An arginine, set in a run of mostly nonpolar loop residues, is the landmark of this site on chloramphenicol acetyltransferase from Gammaproteobacteria. The binder was a nanobody, numbered sequentially along its chain. All structures and binding effects here were computed, and none was measured.

Target sequence: MDVIDEAYIGKGDTHIKDGVWLGMRAMIMPGVTIGEGAIVAANSVVTKDVEPYTIVGGSPAKLVKHRFDKPVVEELISMKIYDWPPEKFESLRRHLCDSDLSKLTRAITDYDKGL

Starting nanobody: QVQLQESGGGLVQAGGSLRLSCAASGNTSGVDNYGWYRQAPGKERELVASIFYDGEIIYADSVKGRFTISRDNAKNTVYLQMNSLKPEDTAVYYCAANKFKPLSRGNVYIVDNIYWGQGTQVTVSS

Initially, the nanobody's CDR3 ran along that stretch, with Asn107, Tyr109 and Val111 making backbone hydrogen bonds to target Arg25, Ala26 and Ile28. From CDR2, Glu56 formed a salt bridge with target Arg25. Each candidate below was built on, and compared with, the best design so far.

The first candidate, p.Ile58Leu/p.Ile110His, was predicted to bind worse. Ile58 in CDR2 had rested on target Val45, and Ile110 in CDR3 on target Ile16 and Ile28. No reliable pose emerged, but a polar histidine plausibly suited those aliphatic neighbours poorly.

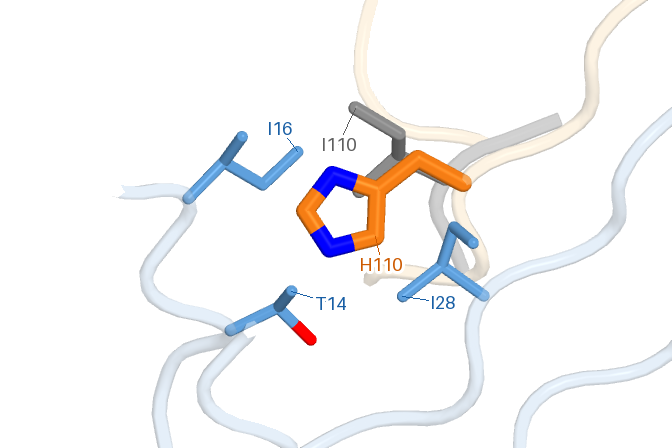
The p.Ile110His mutation overlaid on the earlier pose, with the old side chain gray, the new one orange and target Thr14, Ile16 and Ile28 blue. The close-ups each come from a single predicted structure, whose polar contacts are dashed; only those that persist from model to model count as bonds in the text.

With p.Ile58Asn/p.Asp112Tyr, predicted affinity was essentially unchanged. Asn58 lay against target Asn43 instead of Val45, while Tyr112 in CDR3 grazed target Tyr8 and Pro30. The nanobody shifted, gaining contacts with target Met27 and Lys62 but losing others with Met29 and Ser59, which may have evened out. The starting design stayed.

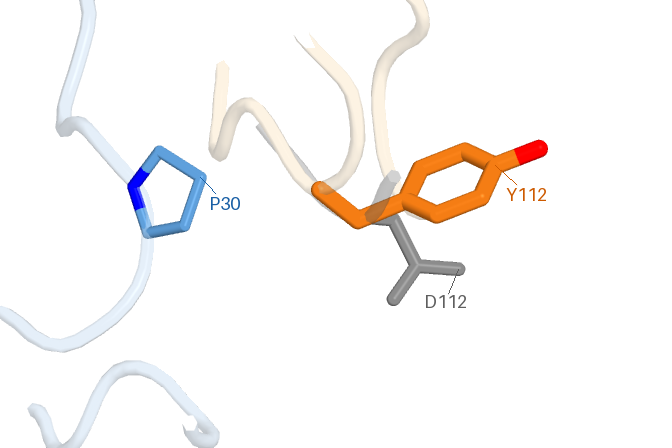
The p.Asp112Tyr mutation beside target Pro30.

Next, p.Ser50Pro/p.Tyr109Phe was predicted to weaken binding. Ser50 in CDR2 had only brushed target Met27, whereas Tyr109 had packed against target Arg25 and Met27 and hydrogen-bonded to the arginine. Phenylalanine lacks the hydroxyl, and proline could have distorted CDR2, but the pose was too uncertain to tell which mattered.

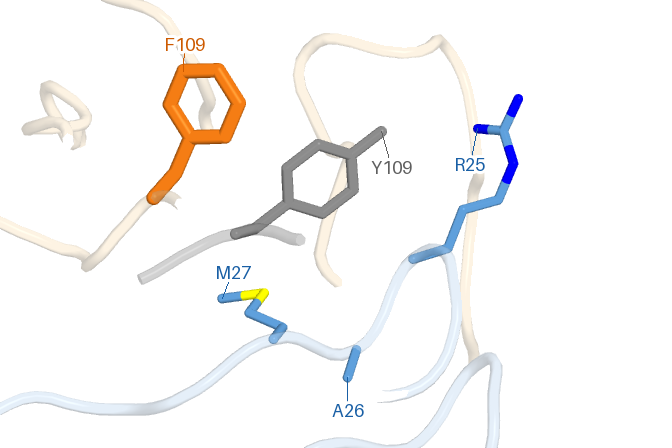
The p.Tyr109Phe mutation overlaid on the earlier pose, near target Arg25, Ala26 and Met27.

Predicted affinity was lower for p.Phe52Ile/p.Tyr109Trp. These mutations replaced two rings that had lain against target Met27, one from CDR2 and one from CDR3. No dependable pose was found, though aromatic rings generally pair well with methionine, and tryptophan may have been too bulky to stand in for tyrosine.

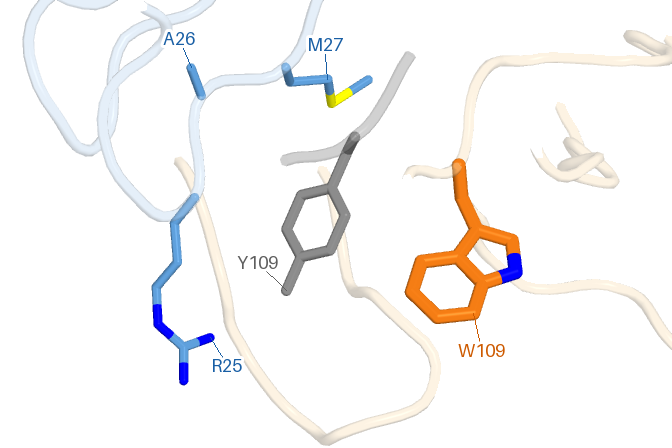
The p.Tyr109Trp mutation overlaid on the earlier pose, near target Arg25, Ala26 and Met27.

In CDR3, p.Asn107Asp/p.Ile110Val was predicted to strengthen binding. Asp107 kept the backbone bond to target Arg25 and added packing on Met24. The shorter Val110 still met target Ile28 but exchanged Ile16 for Thr14. Nanobody Arg105 gained a hydrogen bond to the target's Leu22 backbone, while Val111 lost its packing on Ile28. The loop may have settled more snugly, and both mutations were carried forward.

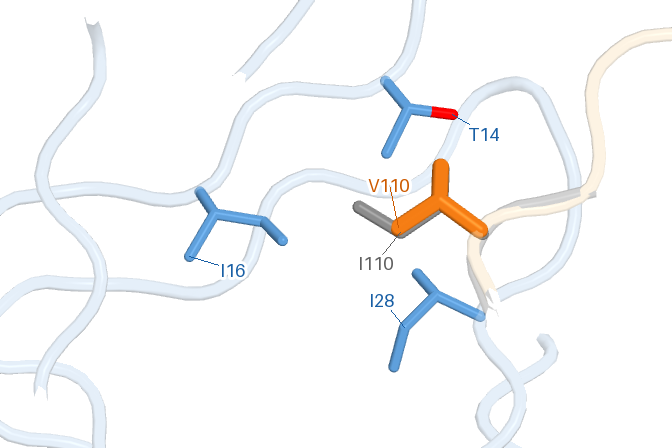
The p.Ile110Val mutation near target Thr14, Ile16 and Ile28, with the old binder overlaid on the new pose.

On this new background, p.Ile58Asn/p.Asp112Tyr was predicted to diminish binding. Ile58 had lightly touched target Arg25, Asn43, Val45 and Ser59, and Asn58 instead hydrogen-bonded to the Asn43 backbone. Position 112 had no lasting contact either way. The new bond perhaps failed to repay the cost of taking an amide out of water.

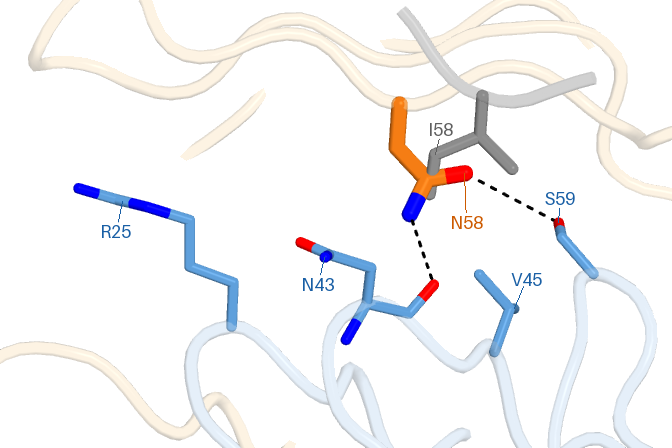
The p.Ile58Asn mutation among target Arg25, Asn43, Val45 and Ser59.

The candidate p.Asp107Val/p.Val108Phe was predicted to bind far worse. Asp107 had sat against target Met24 and Arg25, and its CDR3 neighbour Val108 against Leu22. The pair yielded no trustworthy pose, and branching or bulk here may have obstructed the close approach that backbone pairing requires.

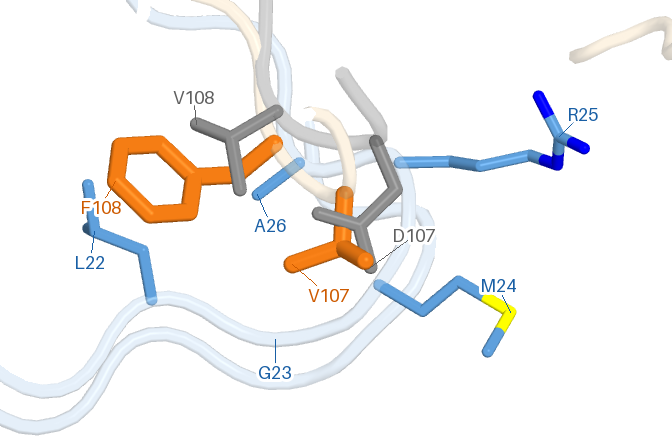
The p.Asp107Val/p.Val108Phe mutations beside the target stretch from Leu22 to Ala26.

For p.Gly30Ser/p.Asp112Tyr, predicted affinity was higher. Neither position 30 in CDR1 nor position 112 in CDR3 held a steady contact with the target, before or after, so the contacts did not explain the gain. This became the best design so far.

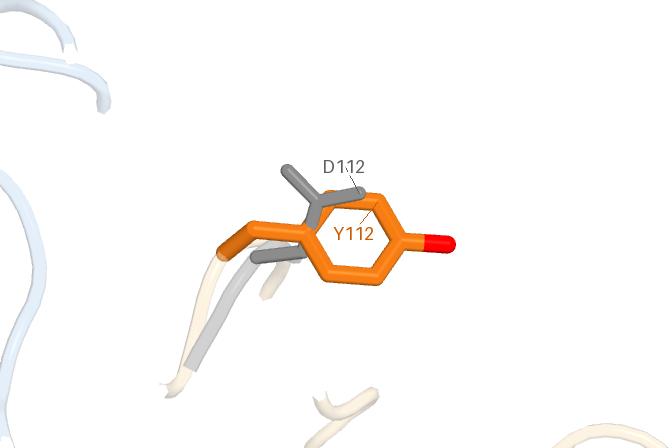
The p.Asp112Tyr mutation with the old binder overlaid on the new pose and no target residue near enough to draw.

Adding p.Glu56Trp/p.Pro102Thr was predicted to boost binding. Glu56, by then, only packed on target Arg25, whereas Trp56 covered both Arg25 and Asn43. Nanobody Ile58 also reached target Met27, although Arg105 lost its bond to Leu22. An indole offers a broad face for arginine and amide groups, a plausible source of the gain, but Thr102 in CDR3 could have helped without touching the target. Both were kept.

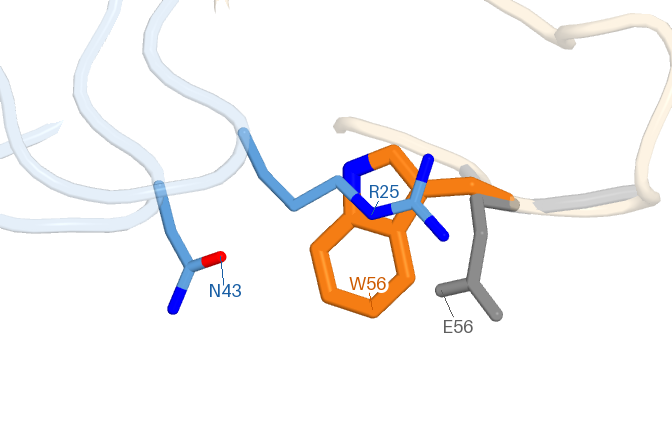
The p.Glu56Trp mutation beside target Arg25 and Asn43.

The pair p.Ile58Asn/p.Asn113Phe was predicted to weaken binding. Asn58 traded packing on target Met27 and Val45 for hydrogen bonds to Ser59 and the Asn43 backbone, while position 113 in CDR3 remained without steady contact. The pose moved, and nanobody Tyr59 lost its backbone bond to target Ser59. Nonpolar contact seemed worth more here than extra hydrogen bonds.

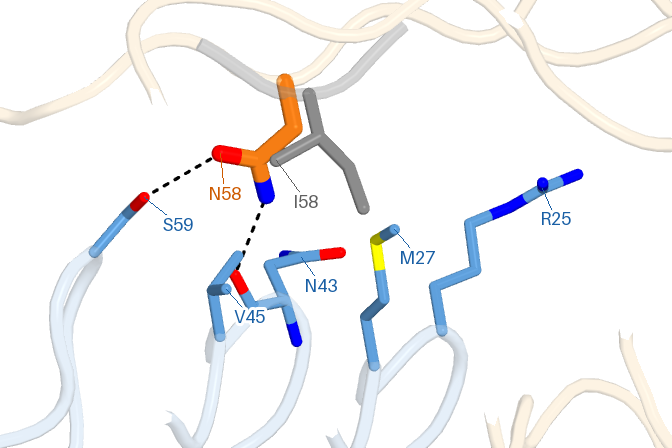
The p.Ile58Asn mutation among target Arg25, Met27, Asn43, Val45 and Ser59.

Predicted affinity was much lower with p.Asn33Ile/p.Asn98Gly, and no convincing pose formed. Asn33 in CDR1 had made no steady contact, and Asn98 in CDR3 had merely skimmed target Met27. So little contact could not account for the drop, which may have reflected altered loop shapes.

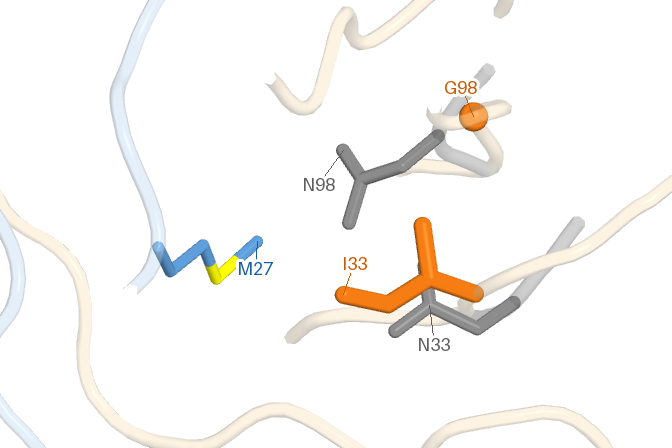
The p.Asn33Ile/p.Asn98Gly mutations overlaid on the earlier pose, near target Met27.

Within CDR1, p.Asn33Ile/p.Tyr34Met was predicted to diminish binding sharply. Ile33 just reached target Met27, position 34 had no steady contact before or after, and the nanobody shifted. The contacts again explained little, though the shared Ile33 raised the possibility that Asn33 supported the binding loops.

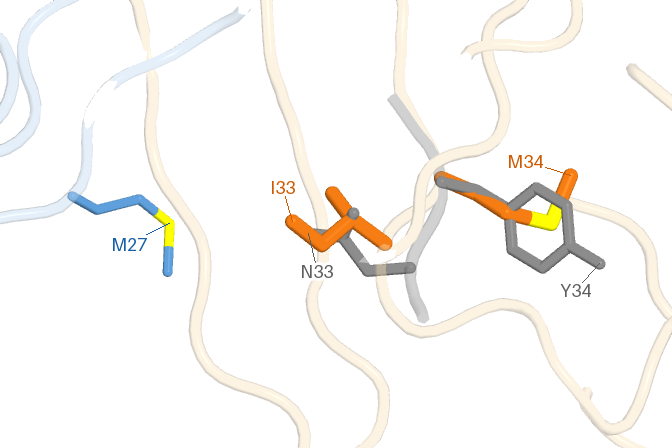
The p.Asn33Ile/p.Tyr34Met mutations near target Met27, with the old binder overlaid on the new pose.

The CDR3 pair p.Val110Asp/p.Ile114Thr was predicted to bind much worse. Val110 had packed on target Thr14 and Ile28, and Ile114 on Pro30. The variant could not be placed reliably, but both mutations put polar groups where nonpolar ones had fitted, and burying a carboxylate is usually costly.

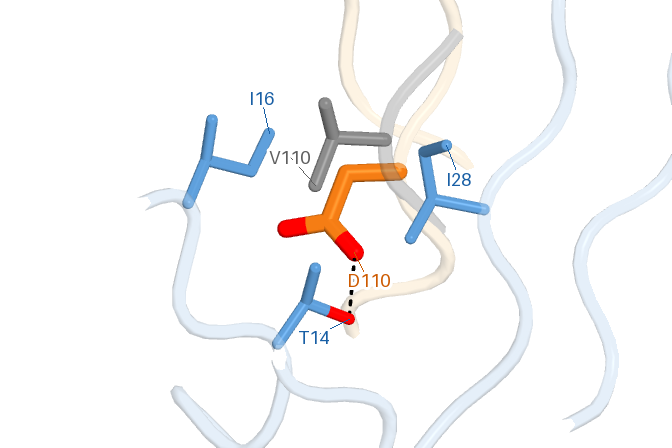
The p.Val110Asp mutation near target Thr14, Ile16 and Ile28.

With p.Val108Met/p.Val111Glu, predicted affinity was far lower. Val108 had touched target Leu22 and Ala26, while Val111 had nestled among Met27, Met29 and Pro30, its backbone bonded to Ile28. No credible pose remained. Glutamate probably clashed with that greasy setting, and replacing both valines may also have loosened the extended loop.

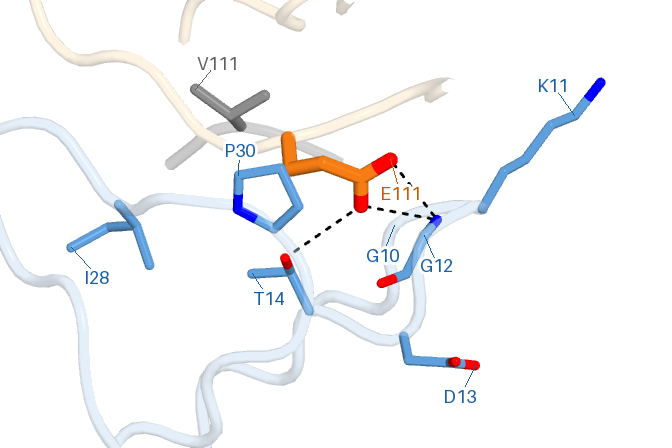
The p.Val111Glu mutation near target Lys11, Thr14, Ile28 and Pro30.

The combination p.Trp56Glu/p.Asn113Tyr was predicted to weaken binding greatly. Glu56 restored the salt bridge with target Arg25 but gave up Asn43, and Tyr113 found target Tyr8. As the pose shifted, nanobody Glu44 paired with target Lys48, but Ile58 left target Met27, and Tyr59 and Asp61 each lost a hydrogen bond to target Ser59. The added salt bridges apparently did not compensate, though either mutation could have driven the shift.

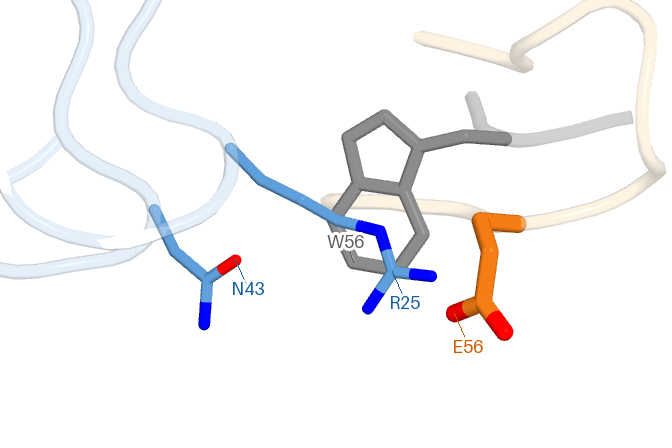
The p.Trp56Glu mutation beside target Arg25 and Asn43.

The candidate p.Ser50Lys/p.Ile114Pro was predicted to diminish binding severely, leaving the pose unresolved. Ser50 had by then packed against target Met27, where a long, charged lysine may have lacked room. Proline could have bent CDR3 where Ile114 had met target Pro30.

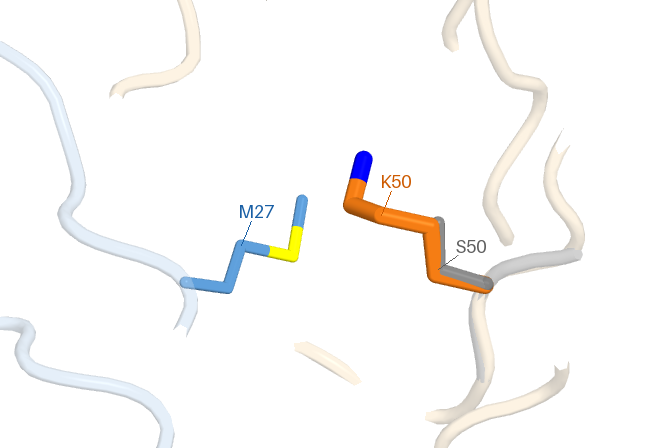
The p.Ser50Lys mutation overlaid on the earlier pose, near target Met27.

For p.Val111Trp/p.Asn113Val, predicted affinity was much lower. Asn113 had made no steady contact, whereas Val111 had fitted against target Met27, Met29 and Pro30. With no reliable pose the cause was uncertain, but tryptophan was plausibly too large to preserve the backbone bond to target Ile28.

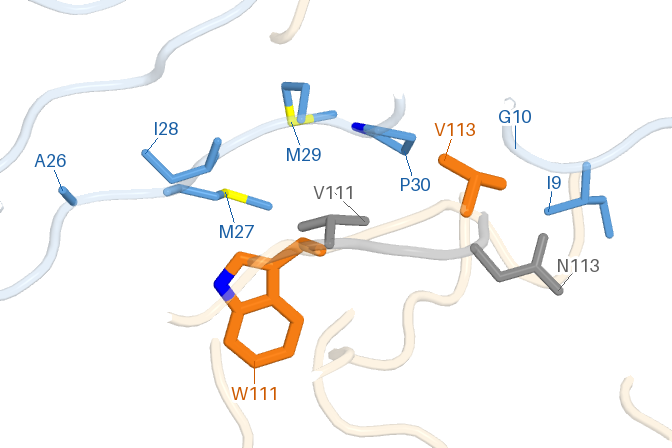
The p.Val111Trp/p.Asn113Val mutations overlaid on the earlier pose, near target Met27, Ile28, Met29 and Pro30.

The best design overall carried p.Gly30Ser/p.Glu56Trp/p.Pro102Thr/p.Asn107Asp/p.Ile110Val/p.Asp112Tyr. It was predicted to bind far better than the starting nanobody, with moderate confidence in the modelled interface.

Final nanobody: QVQLQESGGGLVQAGGSLRLSCAASGNTSSVDNYGWYRQAPGKERELVASIFYDGWIIYADSVKGRFTISRDNAKNTVYLQMNSLKPEDTAVYYCAANKFKTLSRGDVYVVYNIYWGQGTQVTVSS

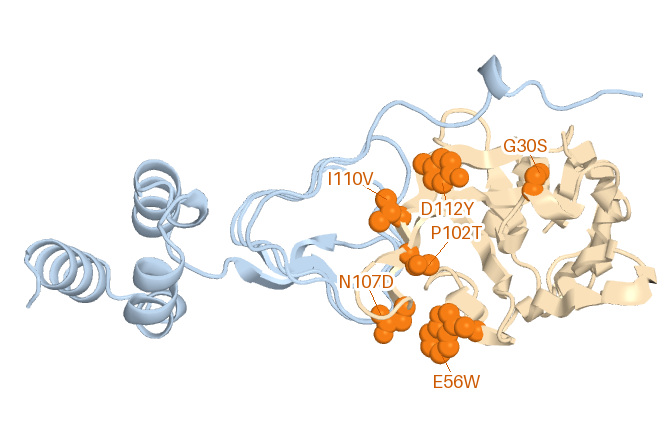
The whole final complex, with the target pale blue, the binder pale orange and side chains that differ from the start as orange spheres.

Since mutations always came in pairs, individual preferences remained inferences. The predictions favored a CDR3 whose backbone paired with target Arg25, Ala26 and Ile28, with aspartate at 107 against target Met24 and tyrosine at 109 against Arg25 and Met27. They favored compact valines at 108, 110 and 111, and isoleucine at 114, to cover the largely nonpolar surface from target Leu22 to Pro30.

In CDR2, the predictions favored a small Ser50 against target Met27, a broad Trp56 over Arg25 and Asn43, and a nonpolar Ile58 on Met27 and Val45, with Asp54 supplying a salt bridge to Arg25. Nanobody Tyr37 and Leu47 packed on target Met29 and Val45, and Tyr59 and Asp61 held target Ser59. The predictions argued against charge at 50, 110 or 111, bulky rings at 108 or 111, proline at 50 or 114, replacing Asn33 or Tyr109, and giving up close packing for extra polar bonds.